Q: The target is a GrpB family protein from Actinomycetes: MSLEVVAWSPDWAVRFEEVAEVLRGAVADIPGARVEHVGSTSVPGLAAKPILDIDVIVEREHVPEAVGALERVGYVHRGDLGVADREAFHAPDTAPRRHVYVCVAGTMNVRNHLAVRDVLRRDEGLREAYADVKRALADDPAMDMDVYLAGKSAVVQEVLRASGEFTDDELLAIHRLNDPSA

The starting design is a 67-residue minibinder: GELVLKHRVDKDDYGDDVIVIEIYLENDKGEQELVYKSTVPFDDDDDLDLEAFLVMLDAIKILEARQ

Co-folded model of the target and the binder:
Amino acid sequence: MSLEVVAWSPDWAVRFEEVAEVLRGAVADIPGARVEHVGSTSVPGLAAKPILDIDVIVEREHVPEAVGALERVGYVHRGDLGVADREAFHAPDTAPRRHVYVCVAGTMNVRNHLAVRDVLRRDEGLREAYADVKRALADDPAMDMDVYLAGKSAVVQEVLRASGEFTDDELLAIHRLNDPSA
Amino acid sequence: GELVLKHRVDKDDYGDDVIVIEIYLENDKGEQELVYKSTVPFDDDDDLDLEAFLVMLDAIKILEARQ
Repeated sequence: MSLEVVAWSPDWAVRFEEVAEVLRGAVADIPGARVEHVGSTSVPGLAAKPILDIDVIVEREHVPEAVGALERVGYVHRGDLGVADREAFHAPDTAPRRHVYVCVAGTMNVRNHLAVRDVLRRDEGLREAYADVKRALADDPAMDMDVYLAGKSAVVQEVLRASGEFTDDELLAIHRLNDPSA
Repeated sequence: GELVLKHRVDKDDYGDDVIVIEIYLENDKGEQELVYKSTVPFDDDDDLDLEAFLVMLDAIKILEARQ
């Protein structure tokens, strides 16, 4: 039942702004709240599944208020699903299909989402390298999650390095966890 | 000890596919203790890669705090 990876569509940006208008209205009274388009659909020219990823970013003390705000506009709160400082939601419709999160500002989740997006938006070479790896791995009939994550680790490392947001020690730790033989 | 990443596809309470990500601390005898667990949406997009990296960073911080 997986959606297919398709060429990037300008419609995704339009649909994001329509969803964001609702979300921004819902959190309008929350100081400092931001609504950000993240993930592959936020990167023009990057093929992706047509599922939007959206972060509603708030200060920690405002998370319960933001959760209530999203519930008032029809989102169903799913909890953090084991990811600290990130609350997941089931959207009230599939127009468009979307993952929506309430995230704590300044935390690693938000920094990573924005850093990856911003690098891929500005660096065509890394964007194309990332897309090439995704296509090569998708063509492998023996593909499973272990092979997929290992195959993408090198290009993700280069994207994270280009962001300037991570130390060499952090990048090395991630590399070793993905490839314990290194 | 060494950190060991394990993951599997599962269903959440709404029937949607998720990846369950677990980090274990393995001692010199090969015994493993679960030190972190999280659940992320399953797809083959870049968000899954990023969430796996976030789980690893959180596990490293948890282990550093134990020392």

How does it sit on the target?

A: It has no reliable predicted placement. All structures and binding outcomes here are computed rather than measured. The binder has three strands and a helix, and each step edits the current lead, the best design so far.

Q: Is p.Tyr14Asn + p.Asp45His + p.Met56Phe an improvement over the start for binding the target?

A: These two loop residues and one helix residue have no dependable starting contacts. No, it's a predicted step backward, and the start remains the current lead. The variant also lacks a settled placement, so contacts cannot explain the loss.

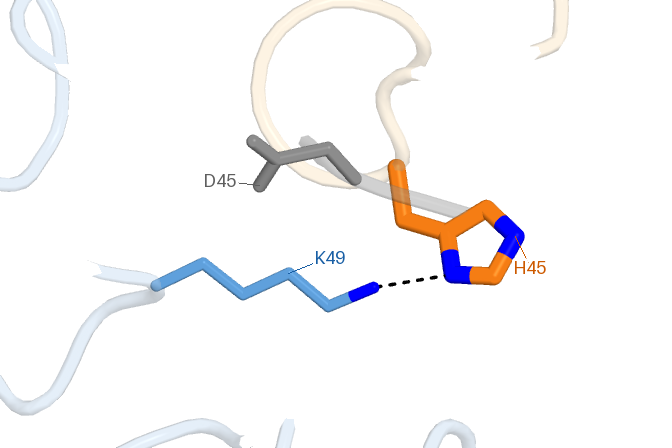
Binder edit p.Asp45His near target Lys49, with the old binder overlaid on the new pose, the old side chain gray, the new orange and target residues blue. Throughout, dashed lines are the polar contacts of just the one model drawn; the text goes by what most predictions agree on, which may be fewer bonds.

Q: Give me a call on p.Leu5Arg + p.Tyr14Phe + p.Asp16Tyr: keep, cut, or indifferent?

A: Their original contacts are unknown. Indifferent; predicted binding is flat. Binder Arg5 forms a salt bridge with target Asp146, while Phe14 and Tyr16 rest against target Val76 and His90, respectively. These contacts bring no net gain, so the start stays.

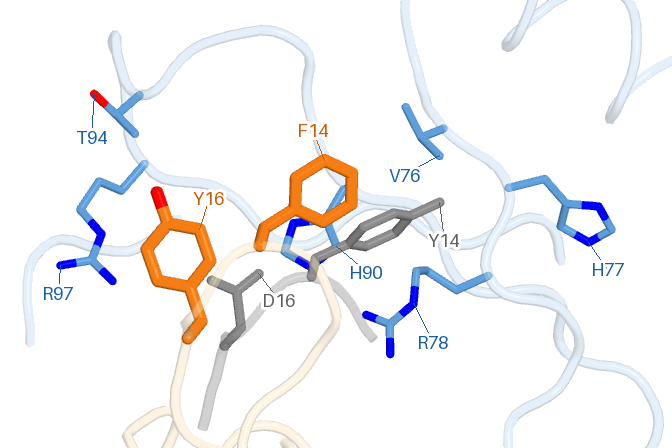
Binder edits p.Tyr14Phe + p.Asp16Tyr near target Val76, Arg78 and His90.

Q: Would p.Leu54Tyr, in the helix, be expected to raise or lower binding?

A: Binder Leu54 has no assignable partner at the start. Neither; binding would likely be unchanged. The placement remains uncertain, and the edit is dropped.

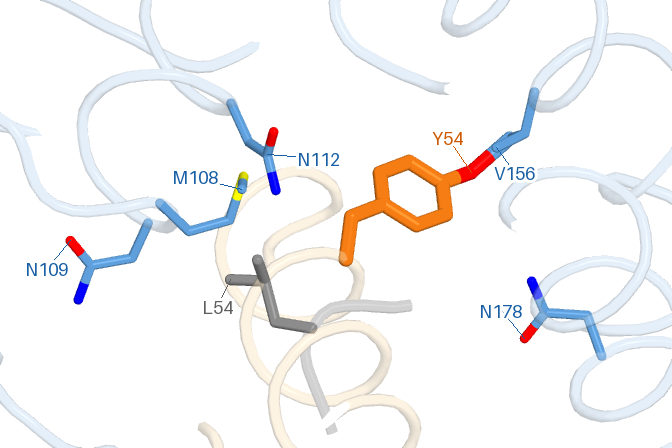
Binder edit p.Leu54Tyr near target Met108, Asn109 and Asn112.

Q: Characterise the binding outcome of p.Val4Ala, in the first strand.

A: The valine's contacts are likewise undefined. Predicted binding is unchanged. Alanine makes no lasting contact with the target, which may explain the indifference, and valine stays.

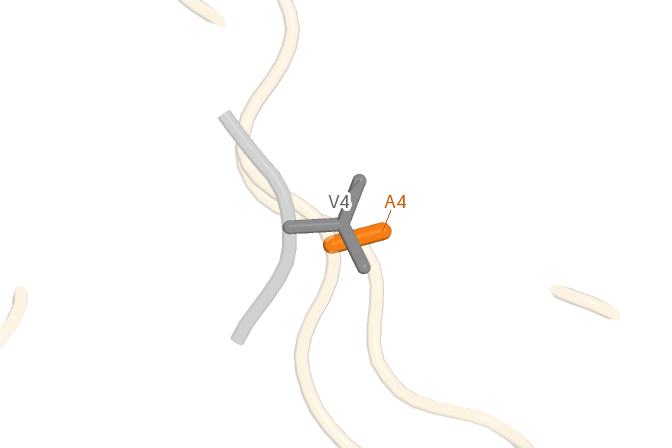
Binder edit p.Val4Ala, with the old binder overlaid on the new pose and no target residue close enough to draw.

Q: Is p.Asp49Gly an improvement over the current lead?

A: This aspartate sits early in the binder's helix, without known partners. Yes, a predicted improvement, and it becomes the current lead. The glycine backbone hydrogen-bonds to target Asn178. Shedding a charged side chain may let the helix approach more closely.

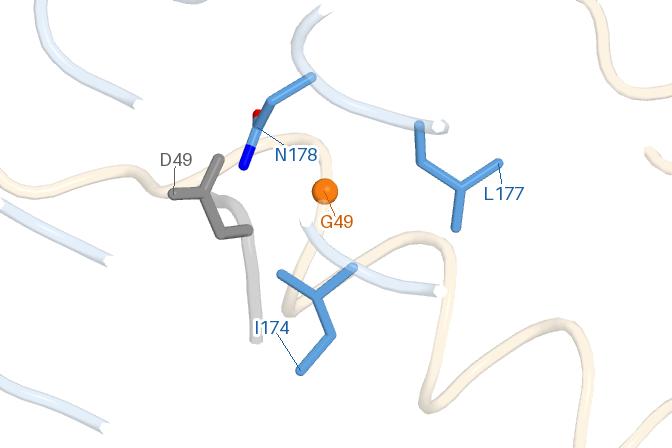
Binder edit p.Asp49Gly near target Ile174, Leu177 and Asn178, with the old binder overlaid on the new pose.

Q: What's the call on p.Asp44Leu: keep, cut, or indifferent?

A: Binder Asp44, in the loop before the helix, lies against target Lys49 and salt-bridges target Lys134. It also hydrogen-bonds to the Lys49 backbone and, through its own backbone, to target Lys152. Cut; predicted binding worsens. The binder loses its defined placement, probably because leucine cannot replace a carboxylate among these lysines.

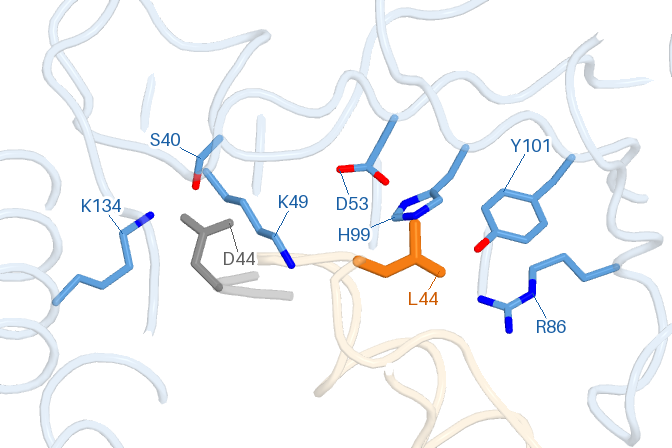
Binder edit p.Asp44Leu near target Lys49, Asp53 and Lys134, with the variant overlaid on the earlier pose.

Q: Relative to the current lead, would p.Thr39Ile + p.Asp58Asn raise or lower binding?

A: Binder Thr39, in the third strand, shares a backbone hydrogen bond with target Leu81, and helix residue Asp58 grazes target Ala84. Neither; predicted binding is level, so both edits are dropped. Ile39 keeps the bond, which needs no particular side chain, and Asn58 brushes target Gly82, Val83 and Ala84. The binder shifts, its Asp43 gaining a salt bridge to target Arg97 while its Asp44 loses the hydrogen bond to target Lys49. Such trades may cancel.

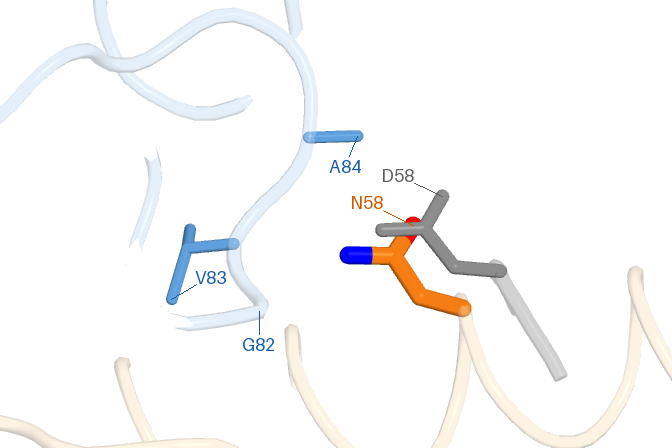
Binder edit p.Asp58Asn near target Gly82, Val83 and Ala84.

Q: How would you characterise binding after p.Asp12Asn?

A: Binder Asp12, in the first strand, forms a salt bridge with target Arg78. Predicted binding is severely impaired, and aspartate stays. The variant cannot be placed reliably. Asparagine is similar in size but neutral, which suggests that the charge is what matters.

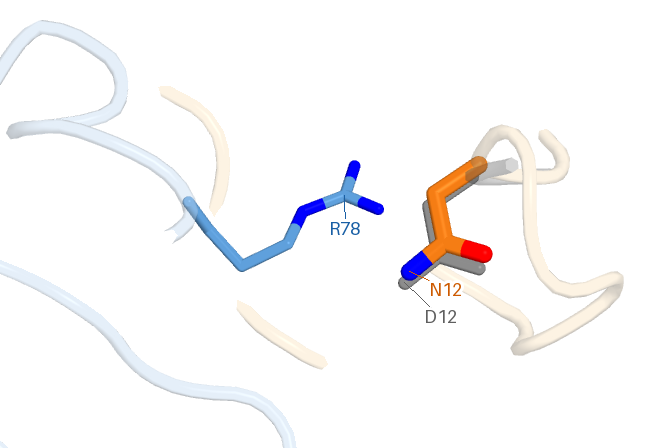
Binder edit p.Asp12Asn near target Arg78.

Q: Does p.Val55Ser improve on the current lead?

A: This helix valine only skims target Gly82. No, it's a predicted step backward and is discarded. The placement becomes uncertain, which so light a contact hardly explains. A small polar serine may support the binder's own fold less well.

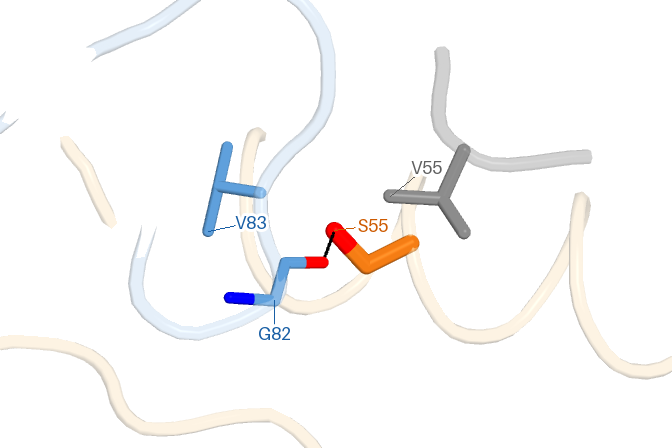
Binder edit p.Val55Ser near target Gly82 and Val83.

Q: Keep, cut, or indifferent on p.Asp46Val?

A: This loop aspartate hydrogen-bonds through its backbone to target Lys152. Keep; predicted binding improves greatly. Valine only brushes target Leu149. Elsewhere, binder Val9, Pro41 and Asp43 gain contacts with target Asp146, Leu81 and Asp53, respectively, while binder Pro41 and Phe42 leave target His99 and Leu3. Valine's own contact seems too slight to explain the gain. Removing one charge from a run of aspartates may ease repulsion or reshape the loop.

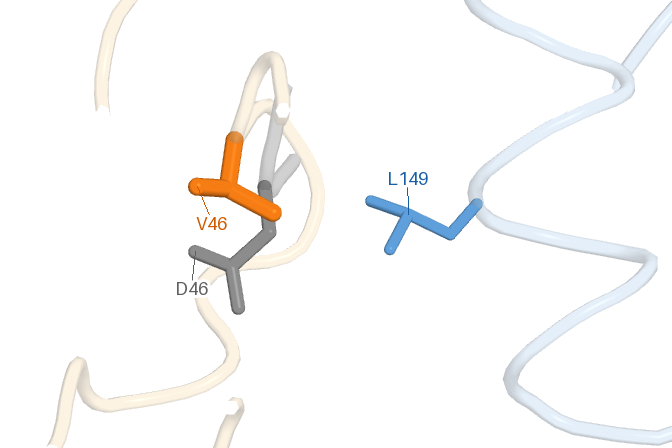
Binder edit p.Asp46Val near target Leu149.

Q: Would p.Asp13Glu + p.Leu50Phe be expected to raise or lower binding?

A: Binder Asp13, in a loop, has no consistent partner, while helix residue Leu50 sits against target Asn112, Phe166 and Ile174. The pair is expected to raise it, and both carry forward. Glu13 forms a salt bridge with target Arg78, and Phe50 keeps leucine's contacts while adding target Met108 and Asn109. Binder Asp47 gains a hydrogen bond to target Ser153, though binder Asp45 loses its salt bridge to target Lys134. Longer reach and fuller packing could each help, but neither edit is tested alone.

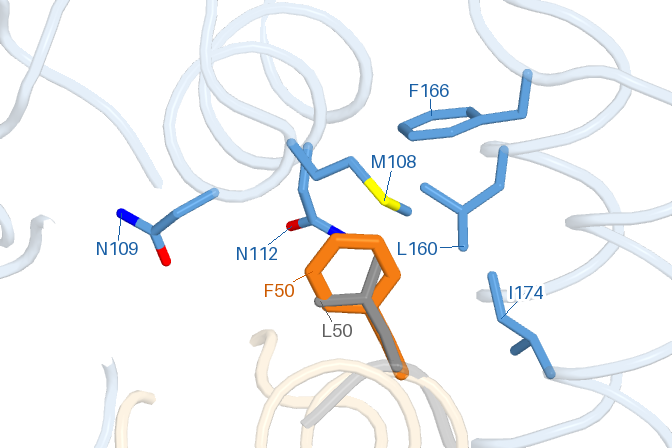
Binder edit p.Leu50Phe near target Met108, Asn109, Asn112, Phe166 and Ile174.

Q: Characterise the outcome of p.Val9Gly + p.Tyr36Lys + p.Ser38Ala.

A: Binder Val9, in the first strand, touches target Met145 and Asp146. In the third strand, Tyr36 and Ser38 lie against target Gly82 and hydrogen-bond to the target backbone at Gly82 and Leu81, respectively. Predicted binding improves, making this the current lead. Gly9 grazes target Met1, and Lys36 and Ala38 still meet Gly82, without those hydrogen bonds. Binder Phe42 gains contact with target Met1, and binder Asp44 with target Leu3 and Ala48, while binder Pro41 and Asp43 lose some packing. The loop may seat better, but no single edit can take the credit.

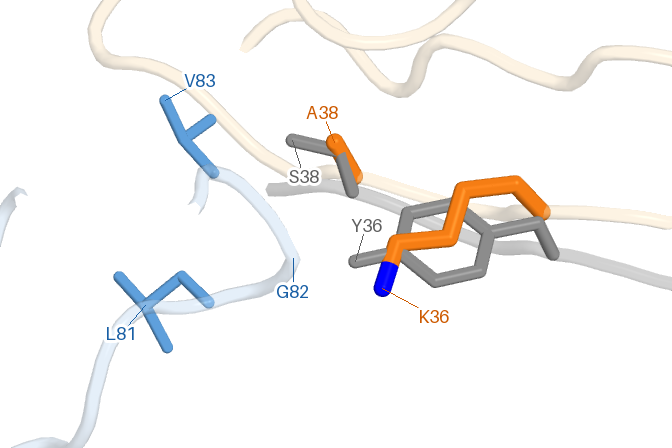
Binder edits p.Tyr36Lys + p.Ser38Ala near target Leu81, Gly82 and Val83.

Q: Is p.Pro41Glu an improvement?

A: This third-strand proline rests on target His99. No, predicted binding is on par, and proline stays. Glutamate keeps that contact and adds a salt bridge to target Arg78, while binder Asp43 loses touch with His99. Since binder Asp12 and Glu13 already engage that arginine, another acid may add little.

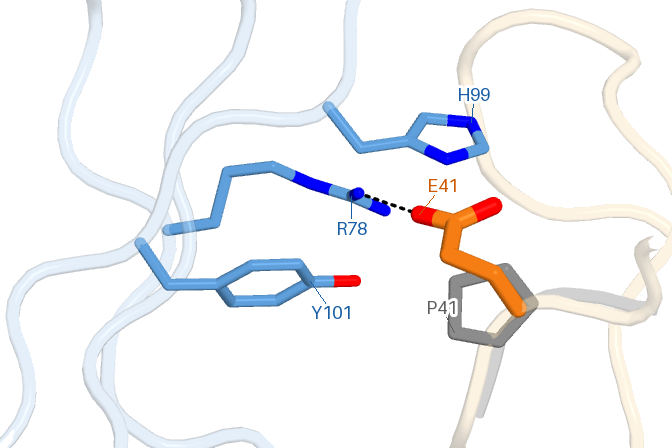
Binder edit p.Pro41Glu near target Arg78, His99 and Tyr101.

Q: Give me a call on p.Met56Ile: keep, cut, or indifferent?

A: This helix methionine just reaches target Leu177. Indifferent; modelled binding is flat, so methionine remains. Isoleucine sits more firmly on Leu177, but binder Ala52 loses its contact there and binder Asp43 leaves target His99, perhaps offsetting the gain.

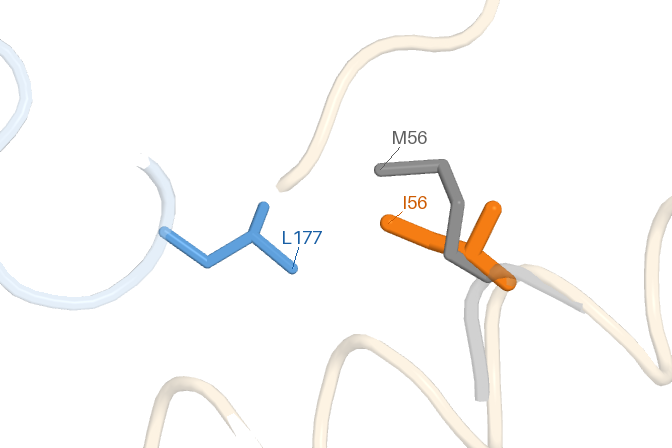
Binder edit p.Met56Ile near target Leu177.

Q: Would p.His7Tyr + p.Ala38Tyr raise or lower binding relative to the current lead?

A: Binder His7, in the first strand, hydrogen-bonds to target Asp146, and Ala38 lies against target Gly82. The pair is predicted to lower it and is dropped. Tyr7 retains the bond and presses on target Met145 and Asp146, while Tyr38 covers target Gly82 and Val83. Binder Lys36 gains a hydrogen bond to the Gly82 backbone, but binder Glu51 loses its salt bridge to target Arg86, and binder Asp43 its contact with target His99. The added bulk may disturb the fit, though either edit could be responsible.

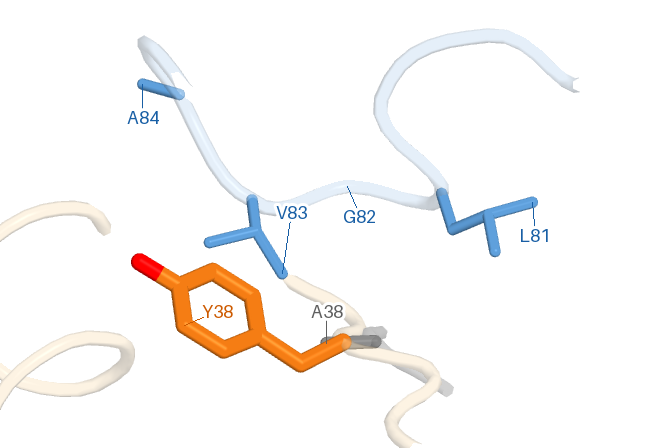
Binder edit p.Ala38Tyr near target Leu81, Gly82, Val83 and Ala84.

Q: Which design ranks best overall?

A: The one carrying p.Val9Gly + p.Asp13Glu + p.Tyr36Lys + p.Ser38Ala + p.Asp46Val + p.Asp49Gly + p.Leu50Phe. It has a confidently modelled interface and is predicted to bind far better than the start. Its sequence is: GELVLKHRGDKDEYGDDVIVIEIYLENDKGEQELVKKATVPFDDDVDLGFEAFLVMLDAIKILEARQ

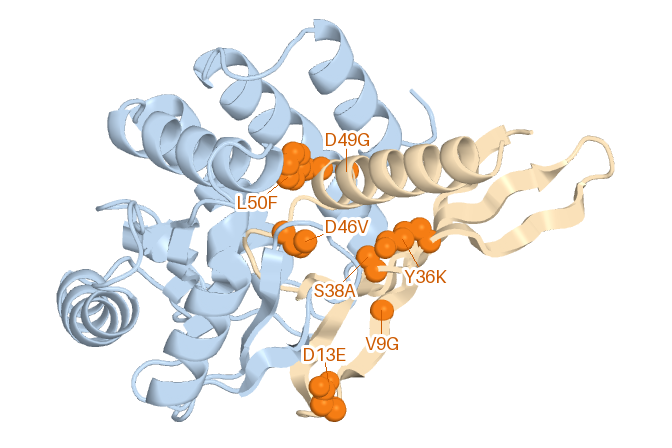
The whole final complex, with the target pale blue, the binder pale orange and side chains that differ from the start as orange spheres.

Q: What does this target want from a binder?

A: The predictions favor acids at particular sites: binder Asp12 at target Arg78, with Glu13 alongside, and binder Asp44 among target Lys49, Lys134 and Lys152. In the best design, binder Asp45 also bridges to Lys134. Nearby they prefer neutral residues to aspartate, with valine at binder position 46 and glycine at 49, whose backbone meets target Asn178.

The favored helix is hydrophobic where it meets the target, with Phe50, Phe53 and Leu54 covering the patch around target Met108 and Ile174. The third strand pairs its backbone at position 39 with target Leu81 and sets a small alanine at 38 against target Gly82.

The predictions argue against removing the charge at binder position 12 or 44, placing serine at 55, or introducing tyrosines at 7 and 38 together. The combination of Asn14, His45 and Phe56 also fares poorly. Extra contacts alone, as at binder positions 41 and 56, need not improve predicted binding.